Biochemist: This site on a gammaproteobacterial BolA/IbaG family iron-sulfur metabolism protein mixes positive charges, polar groups and greasy patches across helices and strands. How does an antibody Fv cover it without stranding charges away from water?

Target: MDLAQLEAEMRSVLDAETVELQQDGNRLTVRVIAACFVGLNRVKRQQKVYAFLNDFIADGTLHAVSIKALAPEESI

Starting Fv: VH: QVKLVQSGAEVKKPGASVKVSCKASGYTFTDYGLAWVRQAPGQGLEWIGEIIPLIGFINYAQKFQGRATMTADTSTSTVYMELSSLRSEDTAVYYCARYEDDGDSMGVWGQGTTVTVSS VL: DIQMTQSPSSLSASVGDRVTITCQASQDVYNNLNWYQQKPGKAPKLLIYYTSNLHSGVPSRFSGSGSGTDYTFTISSLQPEDIATYYCQQSFALPETFGGGTKVEIK

The predicted pose of the binder on its target:
Amino acid sequence: MDLAQLEAEMRSVLDAETVELQQDGNRLTVRVIAACFVGLNRVKRQQKVYAFLNDFIADGTLHAVSIKALAPEESI
Amino acid sequence: QVKLVQSGAEVKKPGASVKVSCKASGYTFTDYGLAWVRQAPGQGLEWIGEIIPLIGFINYAQKFQGRATMTADTSTSTVYMELSSLRSEDTAVYYCARYEDDGDSMGVWGQGTTVTVSS
Amino acid sequence: DIQMTQSPSSLSASVGDRVTITCQASQDVYNNLNWYQQKPGKAPKLLIYYTSNLHSGVPSRFSGSGSGTDYTFTISSLQPEDIATYYCQQSFALPETFGGGTKVEIK
Repeated sequence: MDLAQLEAEMRSVLDAETVELQQDGNRLTVRVIAACFVGLNRVKRQQKVYAFLNDFIADGTLHAVSIKALAPEESI
Repeated sequence: QVKLVQSGAEVKKPGASVKVSCKASGYTFTDYGLAWVRQAPGQGLEWIGEIIPLIGFINYAQKFQGRATMTADTSTSTVYMELSSLRSEDTAVYYCARYEDDGDSMGVWGQGTTVTVSS
Repeated sequence: DIQMTQSPSSLSASVGDRVTITCQASQDVYNNLNWYQQKPGKAPKLLIYYTSNLHSGVPSRFSGSGSGTDYTFTISSLQPEDIATYYCQQSFALPETFGGGTKVEIK
């Protein structure tokens, strides 16, 4: 899994102001700040981010994913 | 009113399995994820995993990978957690809890299910 | 796994006292830090989420602060009904992890 490529894709597709990826073995933490999350509940935000990760989950690269998806006004 | 109601207490022998249920009511079931958290007697809280029914994705703590199985039935708004190959150190109160939209925090908790593993 | 070190493990205070509990994470949790109250025989109850936000219905005498690895929970004026064990919990990385708890008693 190429983290730089994944970050660039998330940033472009989500038009995100922040994308931060931390991988620890088969565990990934995703922190994303984007306007597309305005008005979405936690599960809908997770759904948008999981769309980038499905192949890595299916092939066993990722076993656990933590998603911190924030609207711009929610970040400090 | 948001509620999580869990199945009753279980007594098991080492090597057996236990399946605990958690029935949700008072909200749209697929709008939220649920966690399982356990507490051994006199001990702190331990996260087991999370199930996200809408997505069908499950996050397990590595410690429970391969022993814990979580499932959801959207037609009954119920989640299940099955723990196999039970040992005495699995004796605990098992809680289900619903994640709130904010802070990835668990704002609604079931009443707990006591599981006792003894020979 | 992120280790959560909670201090003190127990304390005893008088009604009206200010009570402070600290929680230290083994790495930055980016304010993904929650506080729970648990009374004997009961499920935990969420008090504070994302470092400093009061959960609905929680009295204003409870507060939280912090950043990075260091977080603080405060009861501004201890009440008899606040006898409980308090837990911090990080929700940044999986597995989510809890502090060891702080048992609060009235002297």

Structural biologist: At the start, VH meets the helical face from R42 to Y50, while VL lies along the strands around T29, S66 and K68. Numbering is sequential along each chain, and residues without VH or VL belong to the target. All structures and outcomes here are model predictions and may not reflect real binding.

Biochemist: As a first step, is VH I55F + VH G103N a better binder than the start?

Structural biologist: Yes, it is predicted to be, and becomes the working design. The phenylalanine keeps isoleucine's contacts with Q46, Q47 and Y50 but leaves V43. The asparagine grazes R42, and VH D101 gains a backbone hydrogen bond to that arginine. A broad ring may suit the helix surface, but either swap could be responsible.

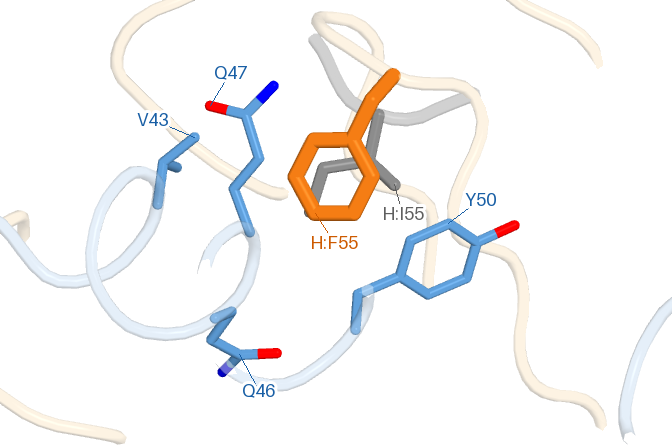
VH I55F beside V43, Q46, Q47 and Y50, with the old side chain gray, the new orange and target residues blue. Each close-up shows one of several predicted models, with close polar atoms joined by dashes; a bond that most other predictions lack is treated as absent in the text.

Biochemist: Characterise the outcome of VH Y99F + VH D101K.

Structural biologist: Predicted binding is severely impaired, and the pose changes. VH 99 loosens against R42, and VH 101 loses its backbone bond there. Lysine near K44 may be repelled, though the missing tyrosine hydroxyl could also matter.

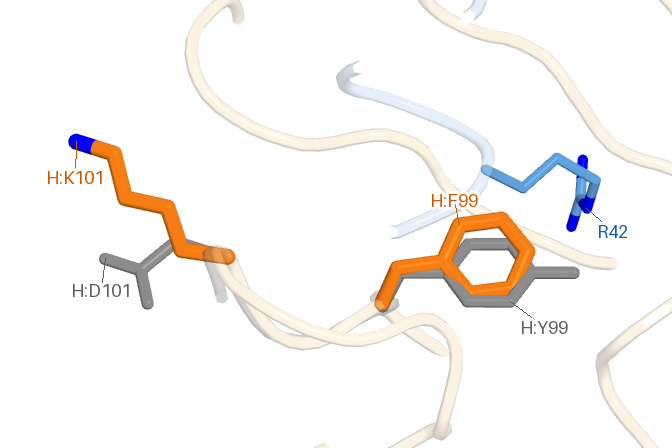
VH Y99F + VH D101K near R42, with the old binder overlaid on the new pose.

Biochemist: Does VH F55L + VL S91M lose affinity?

Structural biologist: Yes, a large loss is expected. Leucine keeps Q47 and Y50 but misses Q46, and VH F57 leaves I67. The methionine retains serine's backbone bond to K68. Thinner helix coverage or methionine's bulk could be the cause.

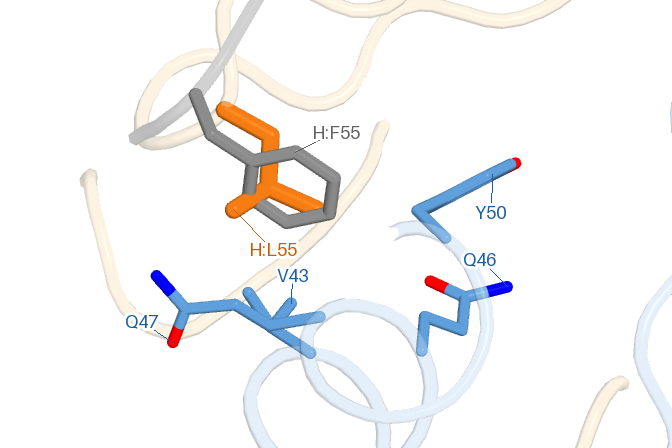
VH F55L beside V43, Q46, Q47 and Y50.

Biochemist: What affinity change is expected for VH F57L?

Structural biologist: None to speak of, so the working design stays. Leucine holds Y50 but gives up V65 and I67, while VH F55 picks up V43. The ring appears dispensable here.

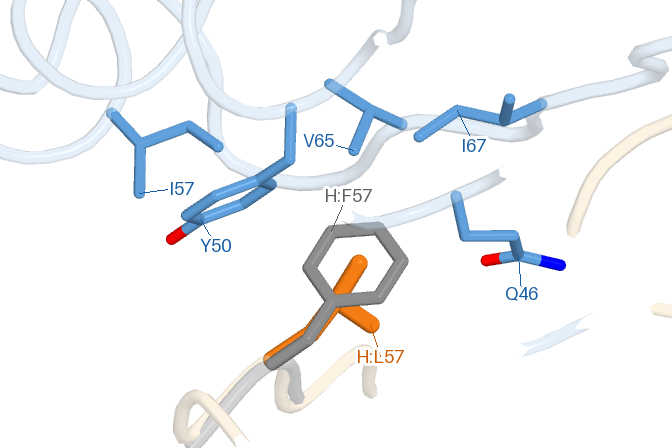
VH F57L among Q46, Y50, I57, V65 and I67.

Biochemist: Does VH F57V + VL A93G weaken the interaction?

Structural biologist: Yes, greatly in the model, with a different pose. Valine also keeps only Y50, and glycine loses alanine's light touch on T29 and S66. Since leucine tolerates the same lost contacts, I suspect valine's short, branched shape or a floppier VL loop.

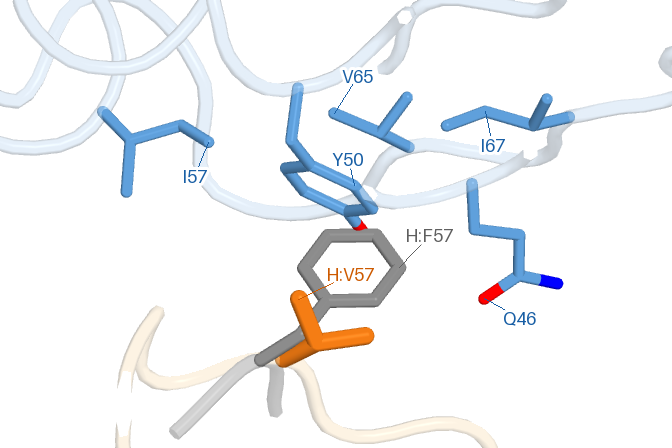
VH F57V among Q46, Y50, I57, V65 and I67.

Biochemist: Does VL N32G make a better binder?

Structural biologist: No, it is predicted to be on par, and isn't kept. Asparagine only brushes K68 and glycine makes no lasting contact, so little seems to be lost.

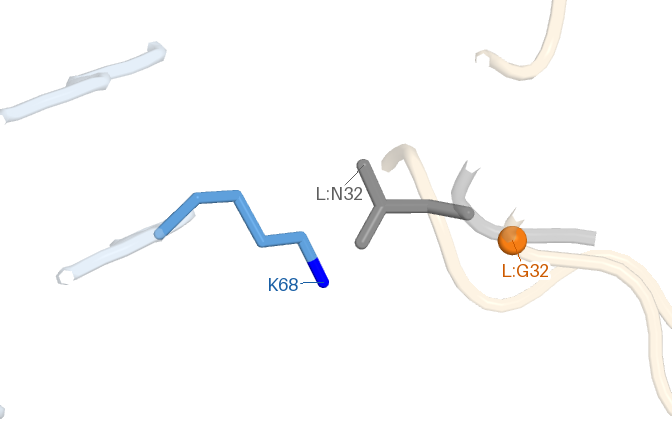
VL N32G near K68.

Biochemist: How would you characterise VH I52F + VH D102P?

Structural biologist: Predicted binding is badly impaired, with no reliable pose. The isoleucine normally rests on V43 and Q46, and the aspartate skims R42. A ring might crowd the helix, or proline might distort the loop.

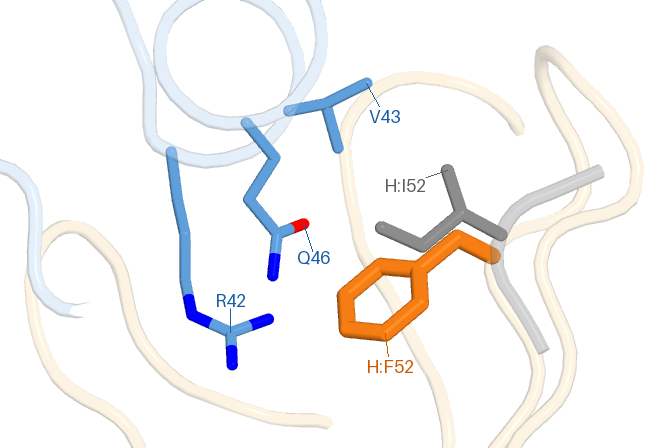
VH I52F near R42, V43 and Q46.

Biochemist: Is affinity lost with VH E100W + VL Q27R?

Structural biologist: Yes, heavily by prediction, and again the model cannot place the binder with confidence. The glutamate only grazes R42 and the glutamine has no stable contact, so contacts explain little. Both swaps make the Fv more positive, perhaps unwelcome at this basic site.

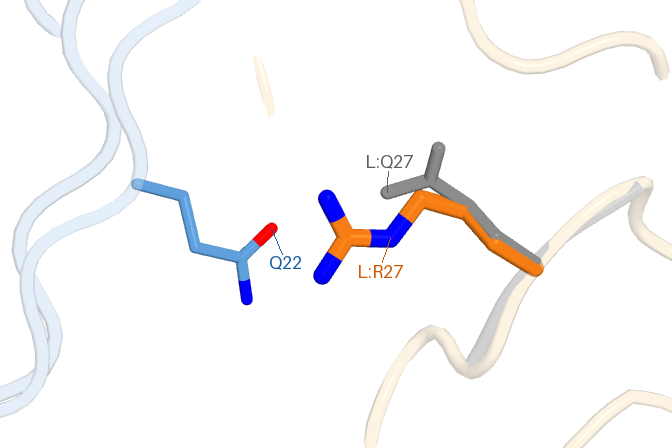
VL Q27R near Q22, with the variant overlaid on the earlier pose.

Biochemist: What change in affinity is expected from VL F92W + VL L94K?

Structural biologist: An increase, making this the working design. Tryptophan keeps phenylalanine's packing on T29 and K68 and its backbone bond to S66, then adds R31 and a hydrogen bond to Q22. VL Y30 also bonds to Q22. Lysine keeps S66, loses leucine's contacts with R27, A64 and V65, and sits near the like charge of R42. The larger ring, with its hydrogen bond donor, is the likelier benefit, but the swaps aren't separated.

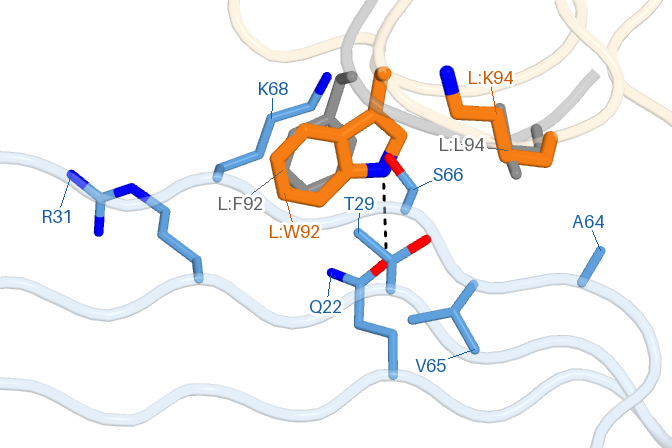
VL F92W + VL L94K beside Q22, T29, R31, S66 and K68.

Biochemist: Is the interaction weakened by VH D31I + VH G33N?

Structural biologist: Yes, sharply in the prediction. Isoleucine brushes N41 and V43, as aspartate does. Asparagine adds a hydrogen bond to Q46, but VH I52 shifts from V43 and Q46 to Y50, and the salt bridge from VH E50 to R42 breaks. Filling the space beside glycine may displace neighbours, and the lost acid may hurt too.

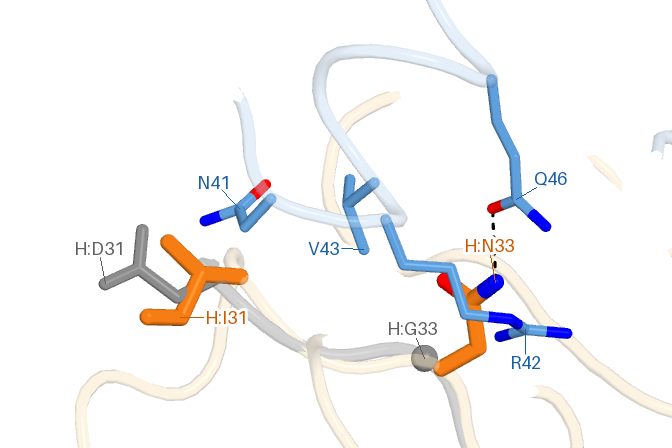
VH D31I + VH G33N near N41, R42, V43 and Q46.

Biochemist: Is VH D102Q a better binder?

Structural biologist: No, it is modelled as poorer. Glutamine skims L40 and N41 as well as R42, but those faint contacts probably don't replace a negative charge near the arginine.

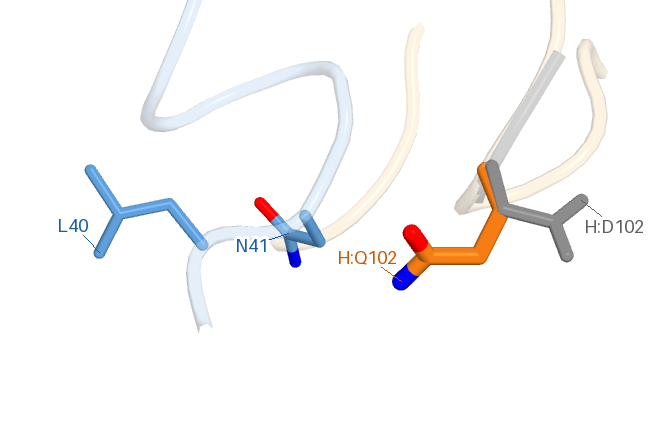
VH D102Q near L40 and N41.

Biochemist: Characterise binding with VH F57L + VL W92N.

Structural biologist: It is predicted to be impaired. Leucine keeps Y50 and loses V65. Asparagine only grazes R31, S66 and K68, both hydrogen bonds to Q22 vanish, and R27 trades its salt bridge with VL D1 for hydrogen bonds to VH. Since VH F57L was neutral in an earlier background, losing the tryptophan is the likelier cause.

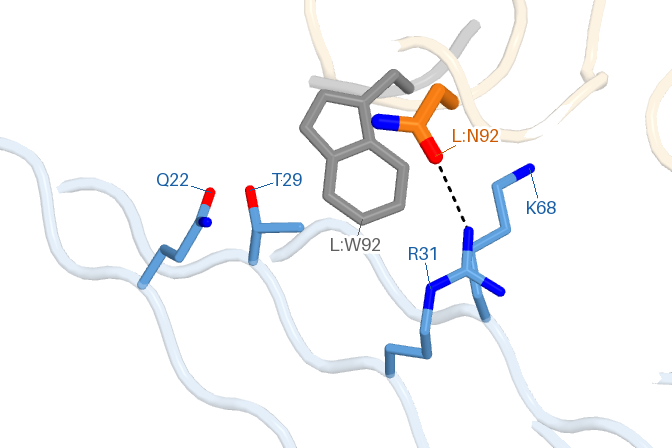
VL W92N beside Q22, T29, R31 and K68.

Biochemist: Does VH D31T + VL P95L cost affinity?

Structural biologist: Yes, a great deal is predicted lost, and no dependable pose emerges. The aspartate lies lightly against N41 and V43, and the proline against R27. Proline may brace the loop carrying VL W92, though a charge disappears too.

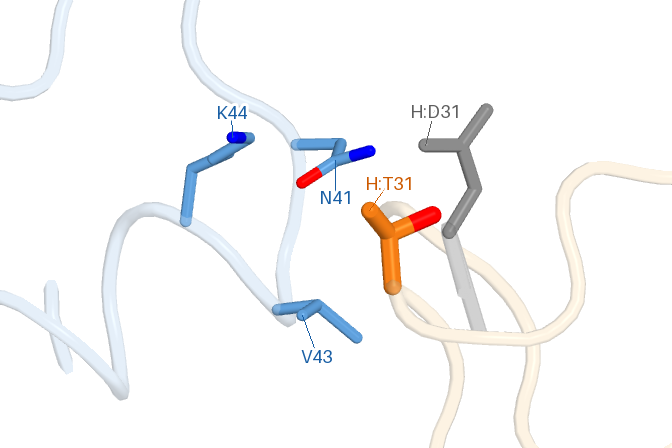
VH D31T near N41, V43 and K44, with the variant overlaid on the earlier pose.

Biochemist: What is the expected affinity change for VH Y99D?

Structural biologist: A large decrease. Tyrosine packs against R42, whereas aspartate makes no lasting target contact. VH E50 loses its bridge to R42, and packing on Q46 and A64 slips. Here the arginine seems better served by a ring than by a short acid.

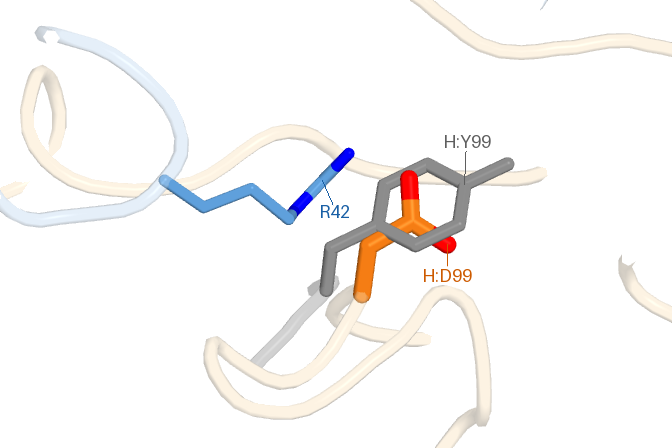
VH Y99D near R42.

Biochemist: Does VH D31T alone weaken the interaction?

Structural biologist: Yes, the model says so, though less than when paired with VL P95L, which implicates that swap as well. Threonine brushes N41 and V43 just as aspartate does, so contacts don't explain it. Longer-range attraction to the basic helix might.

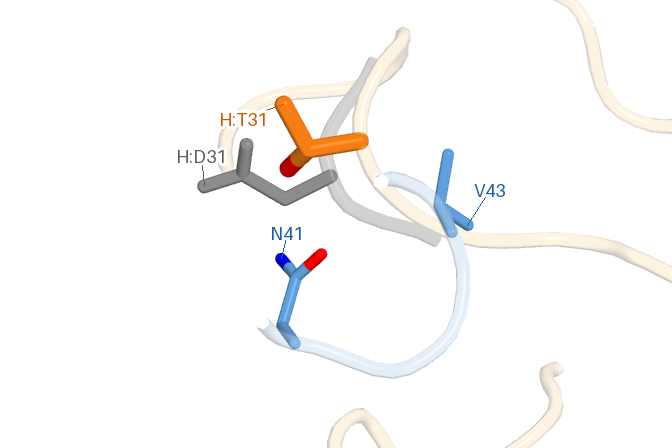
VH D31T near N41 and V43.

Biochemist: Is VL N32Y a better binder?

Structural biologist: Yes, it is predicted to be better, and is kept. Tyrosine packs on K68 where asparagine only brushes it, plausibly laying its ring along lysine's hydrocarbon stem. That fits glycine's neutrality: the position has contact to gain but little to lose. VH N103 gains a backbone bond to R42, while the VH E50 bridge is lost, so that bridge seems dispensable.

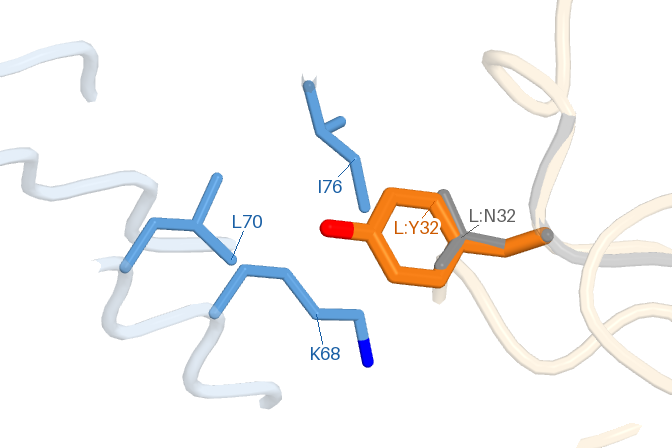
VL N32Y near K68, L70 and I76.

Biochemist: Which design is best overall?

Structural biologist: The one carrying VH I55F + VH G103N + VL N32Y + VL F92W + VL L94K. It is predicted to bind far better than the start, with a confidently modelled interface.

Final Fv: VH: QVKLVQSGAEVKKPGASVKVSCKASGYTFTDYGLAWVRQAPGQGLEWIGEIIPLFGFINYAQKFQGRATMTADTSTSTVYMELSSLRSEDTAVYYCARYEDDNDSMGVWGQGTTVTVSS VL: DIQMTQSPSSLSASVGDRVTITCQASQDVYNYLNWYQQKPGKAPKLLIYYTSNLHSGVPSRFSGSGSGTDYTFTISSLQPEDIATYYCQQSWAKPETFGGGTKVEIK

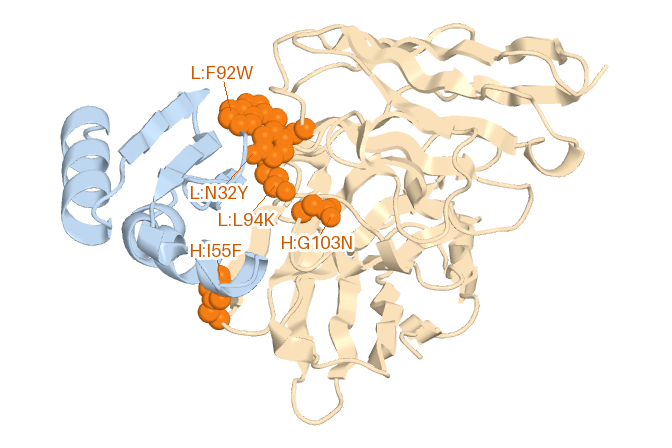
The final complex, with the target pale blue, the binder pale orange and side chains changed from the start as orange spheres.

Biochemist: So what does this target want?

Structural biologist: The predictions favor rings against its long polar side chains: VH Y99 on R42, VL Y32 on K68, and VL W92 across Q22, T29, R31 and K68. The helix takes hydrophobic cover from VH I52, VH L54 and VH F55, while VH 57 accepts phenylalanine or leucine against Y50. VH D104 bridges R42 and K68, and backbone hydrogen bonds anchor the strand.

They also favor keeping the peripheral acids VH D31 and VH D102, and avoiding small polar replacements for VH Y99 or VL W92. More tentatively, since the evidence comes from paired swaps, avoid bulk at VH 33 or VH 52, positive charge at VH 101, and changes to glycine or proline content in the CDR-L3 loop.